The target was a DUF2190 family protein with this sequence: MATLTVQQTSLTGLNPAFGAAAAGGDEFVNSGKAVLYVKNGSAGAVTVTVNSQTACNYGFDHDAEVSVPASGERVIGPFPKSRFDDAAGKVQVTYSGVTSVTVAVLEVA

The starting design was a 64-residue helical minibinder: MSELAERFVQRILELFRTTGMTRSQARKVLQEFAEQAENDEEADALNAAYTEVLRAQREWRRRM

Backbone model:
């Protein structure tokens, strides 16, 4: 597991730093404005799961689950704090596969 | 499915049957097994298995 750095946008143009998706999942500090940028360089679709910390009383799961197609990418978010923050104020993310999957966390300054 | 991922699934099923399982517990088991993965194939098989555990858990909760 890695704690991903939240990268701020700016008028000079952020060049995002992408890191390899971790097999045990990743986490990041969430202001409520963070978004997760996922690049899938693999030959198959990858499911990204962003863990909800709030269970629905009617048994529905509030996790965000996003399929990123082969050779594709997605920007996921923002993540409301009440739904996604763990006790430490971090969002937890896992992937159905990590080979050739890279990620970056961004937010608008 | 790799042998590592099969062991992971068995560990999860045992925990589910005996004590019930939260997402935090399932994630910690994933992290333990991820440390044992020796190559990309094992890591991907493990992560795929974990994703299916999450889906199965959601289905079980919906029926409750």
């Amino acid at each position: 597991m890695a704690t991903l750095t939240v990268q701020q946008t700016s008028l000079t143009g952020l060049n995002p730093a992408f890191g390899a998706a971790a097999a045990g999942g990743d986490e990041f500090v969430n202001s409520g404005k963070a978004v997760l940028y996922v690049k899938n360089g693999s030959a198959g679709a990858v499911t990204v799961t962003v863990n909800s910390q709030t269970a629905c009383n009617y048994g529905f799961d509030h996790d965000a689950e996003v399929s990123v197609p082969a050779s594709g990418e997605r920007v996921i978010g923002p993540f409301p704090k009440s739904r996604f923050d763990d006790a430490a104020g971090k969002v937890q993310v896992t992937y159905s596969g990590v080979t050739s999957v890279t990620v970056a966390v961004l937010e608008v300054a | 499915m790799s042998e590592l991922a099969e062991r992971f699934v068995q560990r999860i099923l045992e925990l589910f049957r005996t004590t019930g399982m939260t997402r935090s517990q399932a994630r910690k088991v994933l992290q333990e097994f991820a440390e044992q993965a020796e190559n990309d194939e094992e890591a991907d098989a493990l992560n795929a298995a974990y994703t299916e555990v999450l889906r199965a858990q959601r289905e079980w909760r919906r029926r409750m």

The site combined a patch of strands, including target T47, T49, E65, Q92 and T94, with the loops around it. Binder helix 2 lay against the small residues of the target's A23–G25 loop. Helix 3 ran from the target's S96–T99 loop, across the strand threonines, to an acidic cluster of D61, D63 and E65.

All structures and binding outcomes here were computed by a model, and none was measured. Each step made one or two swaps in the parent, the best design up to that point.

The first step was R23K+Q31R, both in helix 2. Binder R23 had rested on target N51 and formed salt bridges with D61 and D63, while binder Q31 lay against target G24. Predicted affinity rose, and the pair became the parent. K23 kept the salt bridges and added hydrogen bonds to target N51 and the S52 backbone, and R31 reached target M1 as well as G24. Binder R27 also shifted its hydrogen bonding from target G24 and Q92 to N51. Lysine may have fitted this polar corner better, but the two swaps were not tested apart.

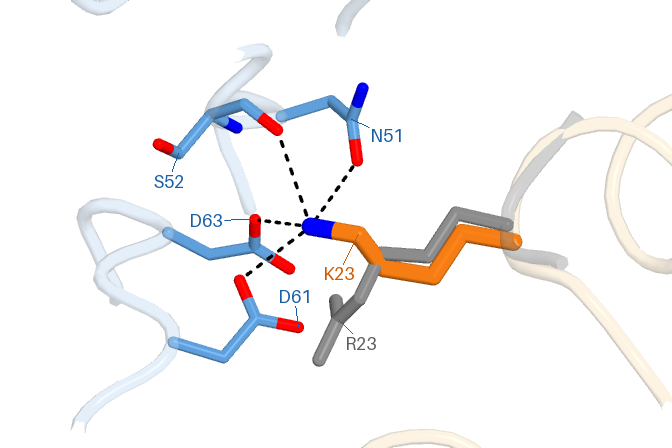
R23K beside target N51, S52, D61 and D63, with the old side chain in gray, the new one in orange and target residues in blue. Each close-up shows one of several predicted models, with close polar atoms joined by dashes; only those that persist from model to model count as bonds in the text.

Next came I12L+T51D. Binder I12, in helix 1, had no persistent contact with the target, whereas T51, in helix 3, sat against target T47 and S96. The variant was predicted to bind far more weakly and could not be placed reliably on the target. I suspect the cost of burying a carboxylate between uncharged side chains, though I12L could also have disturbed the binder's fold.

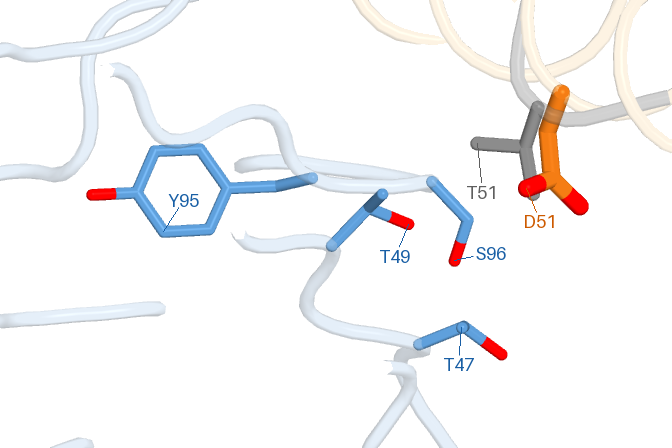
T51D with target T47, T49, Y95 and S96.

In R31F+R61N, the binder exchanged one arginine that touched target M1 and G24 and another that paired with target D61. Predicted affinity fell sharply. F31 retained only the M1 contact, and N61 lay against target G59 with no salt bridge. Removing two positive charges opposite an acidic target may have been costly, although the loss could not be assigned to either swap.

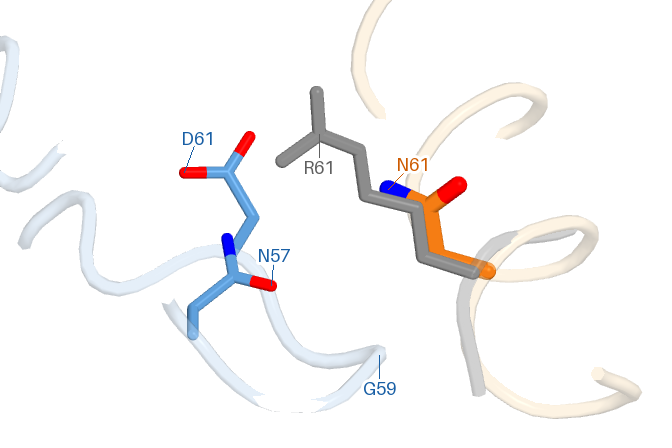
R61N near target N57, G59 and D61.

Q57Y changed a helix 3 residue that made no lasting contact with the target. The design was predicted to bind more tightly, so Y57 joined K23 and R31 in the parent. The tyrosine made no lasting contact either, and the contacts did not explain the gain.

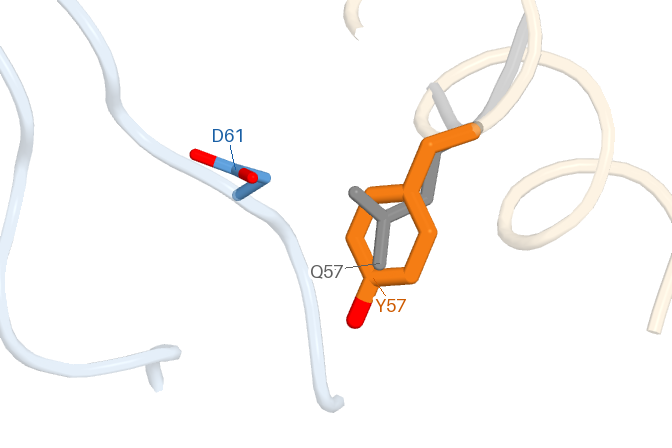
Q57Y shown with target D61.

N47Q added a methylene to a helix 3 side chain that had nestled against target A23 and S96 and hydrogen-bonded to the A23 backbone. This was predicted to destabilize the complex substantially. Glutamine still touched both residues but bonded to the backbone of target G24 and Y95 instead, and binder T51 lost its contact with target T47. The extra length probably displaced the helix enough to outweigh the new hydrogen bonds.

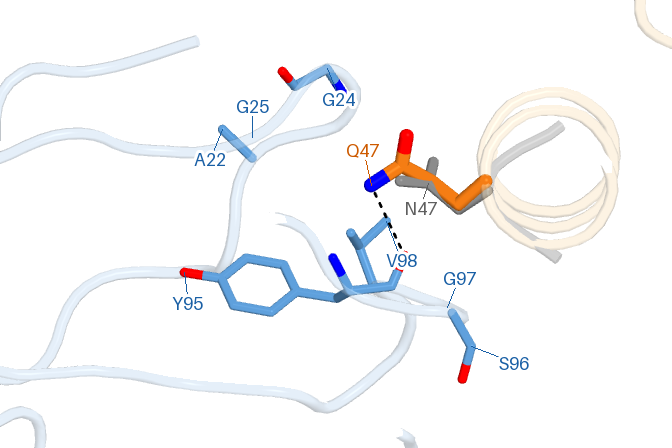
N47Q among target A22, G24, G25 and Y95 through V98.

With L30R, the swap fell on a helix 2 leucine that covered target G24. Predicted binding was much weaker, and no dependable bound arrangement emerged. Glycine leaves its backbone exposed for a nonpolar group to lie on, and an arginine there would likely have shed water without finding a compensating charge.

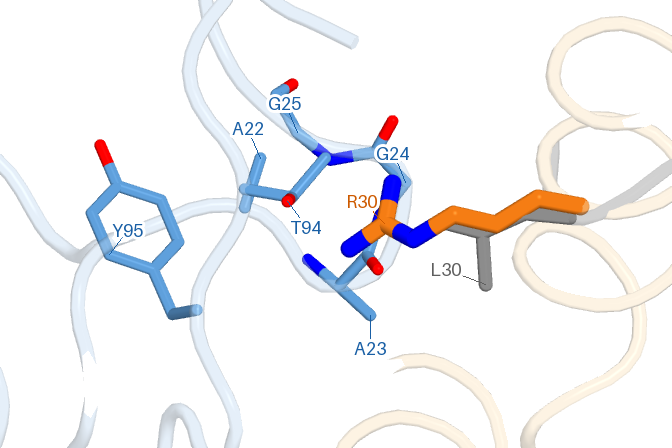
L30R, overlaid on the parent's pose, with target A22 through G25, T94 and Y95.

R31S+D44S altered both interface helices. Binder R31 had touched target M1 and G24. Binder D44 had lain against target G97, hydrogen-bonding to the V98 and T99 backbone and to the T99 side chain. Predicted affinity dropped steeply, leaving the binding geometry uncertain. A carboxylate is well suited to gathering a loop's backbone amides and a hydroxyl, and serine was probably too short to do the same, though losing R31 may have contributed too.

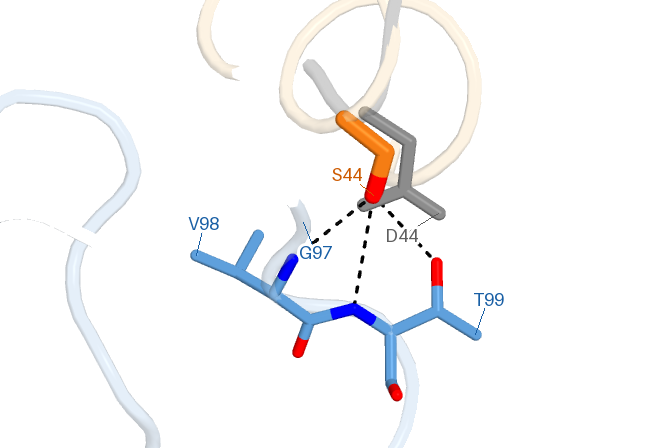
D44S at target G97, V98 and T99.

R61Q returned to the end of helix 3, where in the current parent the arginine only grazed target G59 and F60. Predicted affinity was essentially unchanged, and the parent was kept. Q61 had no regular partner, and binder N47 lost its contacts with target A23 at no evident cost. R61 therefore seemed dispensable here. That cast some suspicion on R31F in the earlier pair, although both the parent and the replacement at binder position 61 had been different.

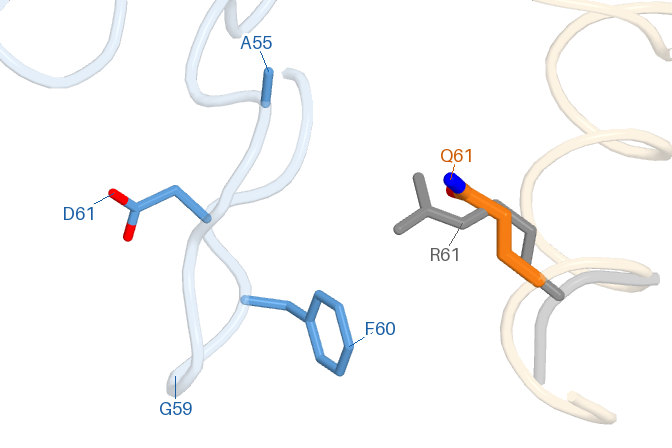
R61Q with target A55, G59, F60 and D61.

A43N enlarged a helix 3 alanine that just brushed target A23 and V98. The variant was predicted to bind about as well as the parent and was not carried forward. N43 settled against target A23, and binder R62 picked up target F60. There was apparently room for a small amide in this parent, but no net benefit from the added contact.

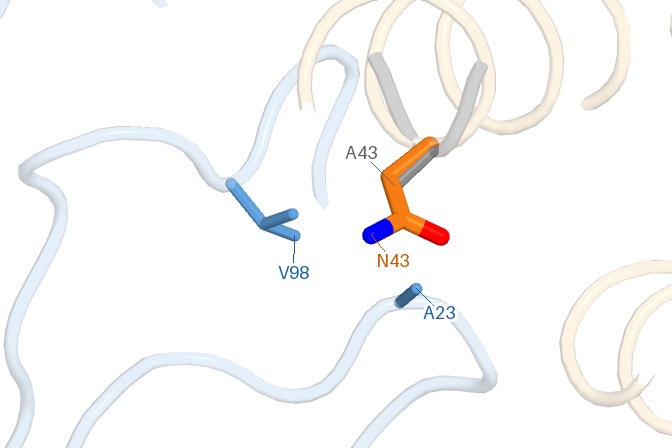
A43N beside target A23 and V98.

In helix 2, R27L replaced an arginine that hydrogen-bonded to target N51 and leaned on Q92. Predicted affinity fell. Leucine preserved the contact with Q92 but could not supply the hydrogen bond, and a new bond from binder R31 to the target's G24 backbone did not make up the difference. These amide-bearing neighbours seemed to prefer a long, polar, positively charged partner.

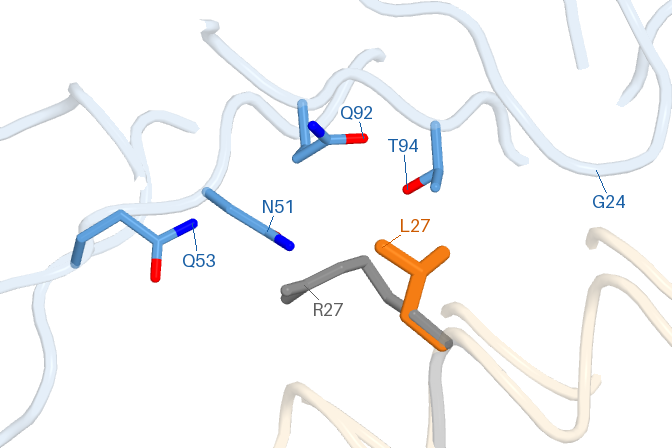
R27L with target G24, N51, Q53, Q92 and T94.

L30F revisited the binder leucine lying over target G24. The swap was predicted to stabilize the complex, and F30 entered the parent alongside K23, R31 and Y57. The ring sat on the same glycine, and binder R55 gained packing against target E65. Meanwhile binder R27 came off target Q92, binder R31 left target G24, and binder N47 lost its bond to the target's A23 backbone. A flat aromatic face plausibly covered the exposed backbone better than leucine had, and a need for nonpolar cover would also account for the arginine result.

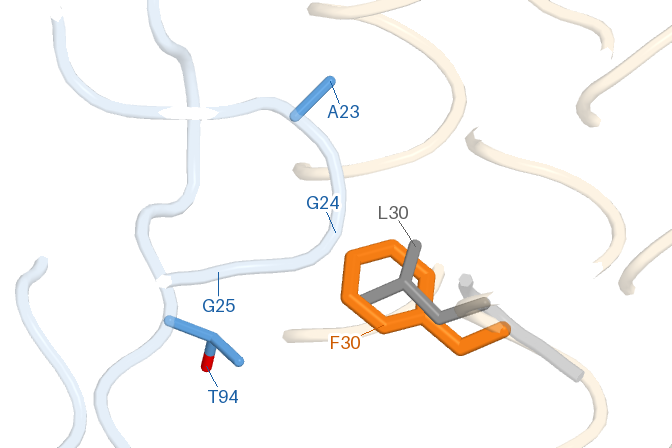
L30F against target A23, G24, G25 and T94.

A43L put a branched hydrophobe in place of the binder alanine at the edge of target A23 and V98. The design was predicted to bind much more weakly. L43 touched target A23 and contacts appeared elsewhere, but binder A34 lost that same alanine, and binder D44 lost both target G97 and its bond to the V98 backbone. Leucine may have wedged these neighbours away. Asparagine had been tolerated, but it is smaller and polar, and it was tried before F30 arrived.

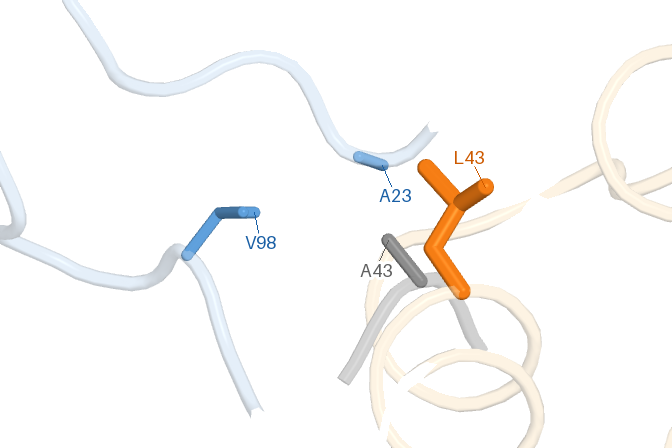
A43L beside target A23 and V98.

The next pair was R31N+A43Q. By then binder R31 rested on target M1 and hydrogen-bonded to Q92, while binder A43 still skimmed target A23 and V98. A large fall in predicted affinity followed. N31 made no consistent contact, and Q43 lay against target A23. Binder A34 again lost that residue, and binder D44 lost its bond to the target's T99 backbone. Lost reach at one position and crowding at the other were both plausible causes.

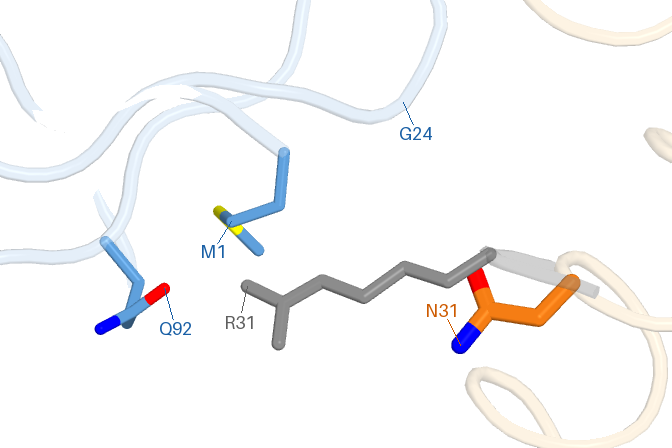
R31N with target M1, G24 and Q92.

R27Y+R55Y exchanged two arginines for tyrosines. Binder R27 now made only glancing contact with target N51 and Q53, whereas binder R55 hydrogen-bonded to target T47 and lay along E65 in a salt bridge. The pair was predicted to destabilize the complex severely, and the model found no convincing placement. Tyrosine could not have replaced the charge pairing with E65, but the earlier R27L result suggested that either swap might have done harm.

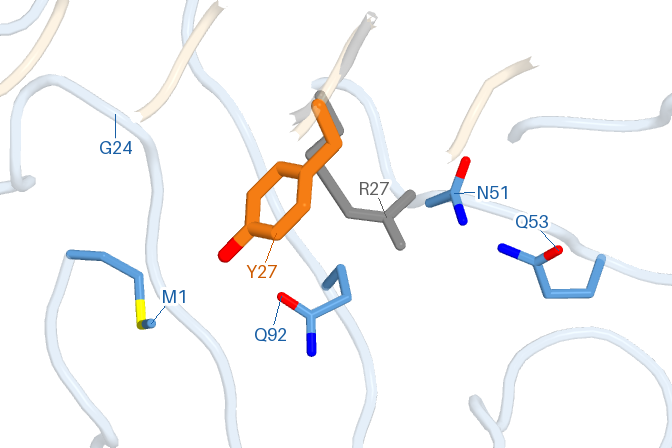
R27Y, superimposed on the parent's pose, with target M1, G24, N51, Q53 and Q92.

A43G removed the binder methyl group that lightly touched target A23 and V98. This variant was predicted to bind more weakly. Glycine remained marginally in contact with target A23 and binder N47 gained a bond to the target's G24 backbone, but binder A34 once more lost its contact. Glycine's flexibility may have loosened helix 3, so alanine probably offered a useful balance of small size and helix stability.

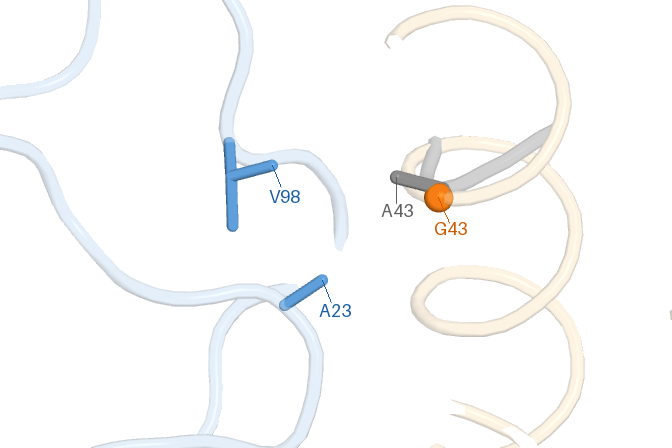
A43G beside target A23 and V98.

A34H changed the helix 2 alanine that sat directly against target A23. Predicted affinity fell a long way. Yet histidine touched both A23 and G24 and hydrogen-bonded to the G24 backbone, and binder N47 regained its bond to the target's A23 backbone. The contacts alone did not account for the result. The ring may have been too bulky, or too costly to desolvate, where the chains came so close.

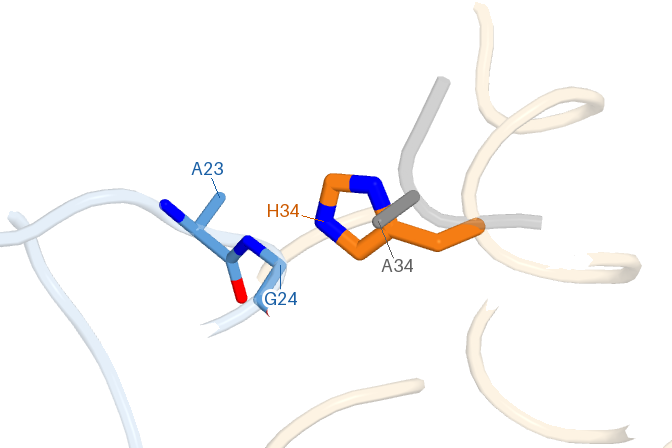
A34H against target A23 and G24.

Y57K replaced the helix 3 tyrosine, which in this parent was just within reach of target D61. The swap was predicted to destabilize the complex. K57 found no stable partner despite the nearby acid, and binder K23 lost its packing and salt bridge with target D61. Tyrosine may have supported that pairing indirectly, which could also explain its advantage over glutamine, or the added charge may have perturbed K23.

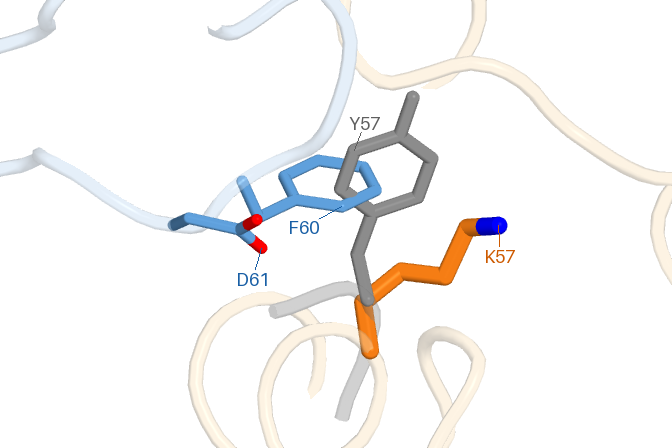
Y57K near target F60 and D61.

K23E+D44K reversed a charge at each end of the interface. Binder K23 had bridged target D61 and D63 and hydrogen-bonded to N51 and S52, while binder D44 had held the target's G97–T99 loop. Far weaker binding was predicted, with no trustworthy model of the complex. Glutamate would have faced an acidic cluster, and lysine could not have accepted hydrogen bonds from the loop's amides. Either mismatch might have been enough.

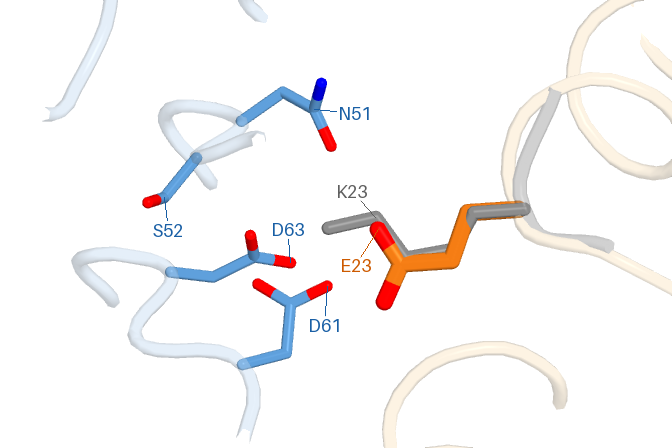
K23E, laid onto the parent's pose, with target N51, S52, D61 and D63.

The best design overall carried R23K+L30F+Q31R+Q57Y. It was predicted to bind far more tightly than the starting design, and its interface was modelled with confidence.

Its sequence was: MSELAERFVQRILELFRTTGMTKSQARKVFREFAEQAENDEEADALNAAYTEVLRAYREWRRRM

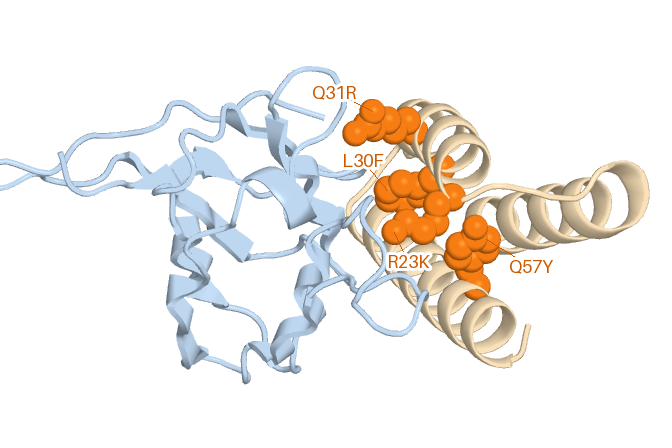
The whole final complex, with the target in pale blue, the binder in pale orange and the side chains that differ from the start as orange spheres.

Taken together, the predictions favored a binder with matched polar groups at both ends and a close fit between them. The target's acidic cluster called for positive side chains, with binder K23 facing target D61 and D63, and binder R55 and R58 facing target E65. At the other end, binder D44 supplied hydrogen-bond acceptors to the target's G97–T99 loop. The case for these residues rested on modelled contacts and paired swaps, and R58 was never varied.

In the middle, the predictions favored an aromatic ring at binder position 30 over target G24, alanines at binder positions 34 and 43 beside target A23, and asparagine over glutamine at binder position 47. Binder A48, Y50, T51 and L54 covered target S96 and the strand threonines, though none was tested alone. Around the edge of the binder's face, arginine was preferred at 27 and probably at 31, tyrosine helped at 57 for unclear reasons, and 61 tolerated glutamine. The changes to avoid were charges in the closely packed centre, removal or reversal of the charged anchors, bulky groups against target A23, and glycine at binder position 43. Several variants gained hydrogen bonds while losing predicted affinity, so a new contact seemed worth little if it disturbed the existing fit.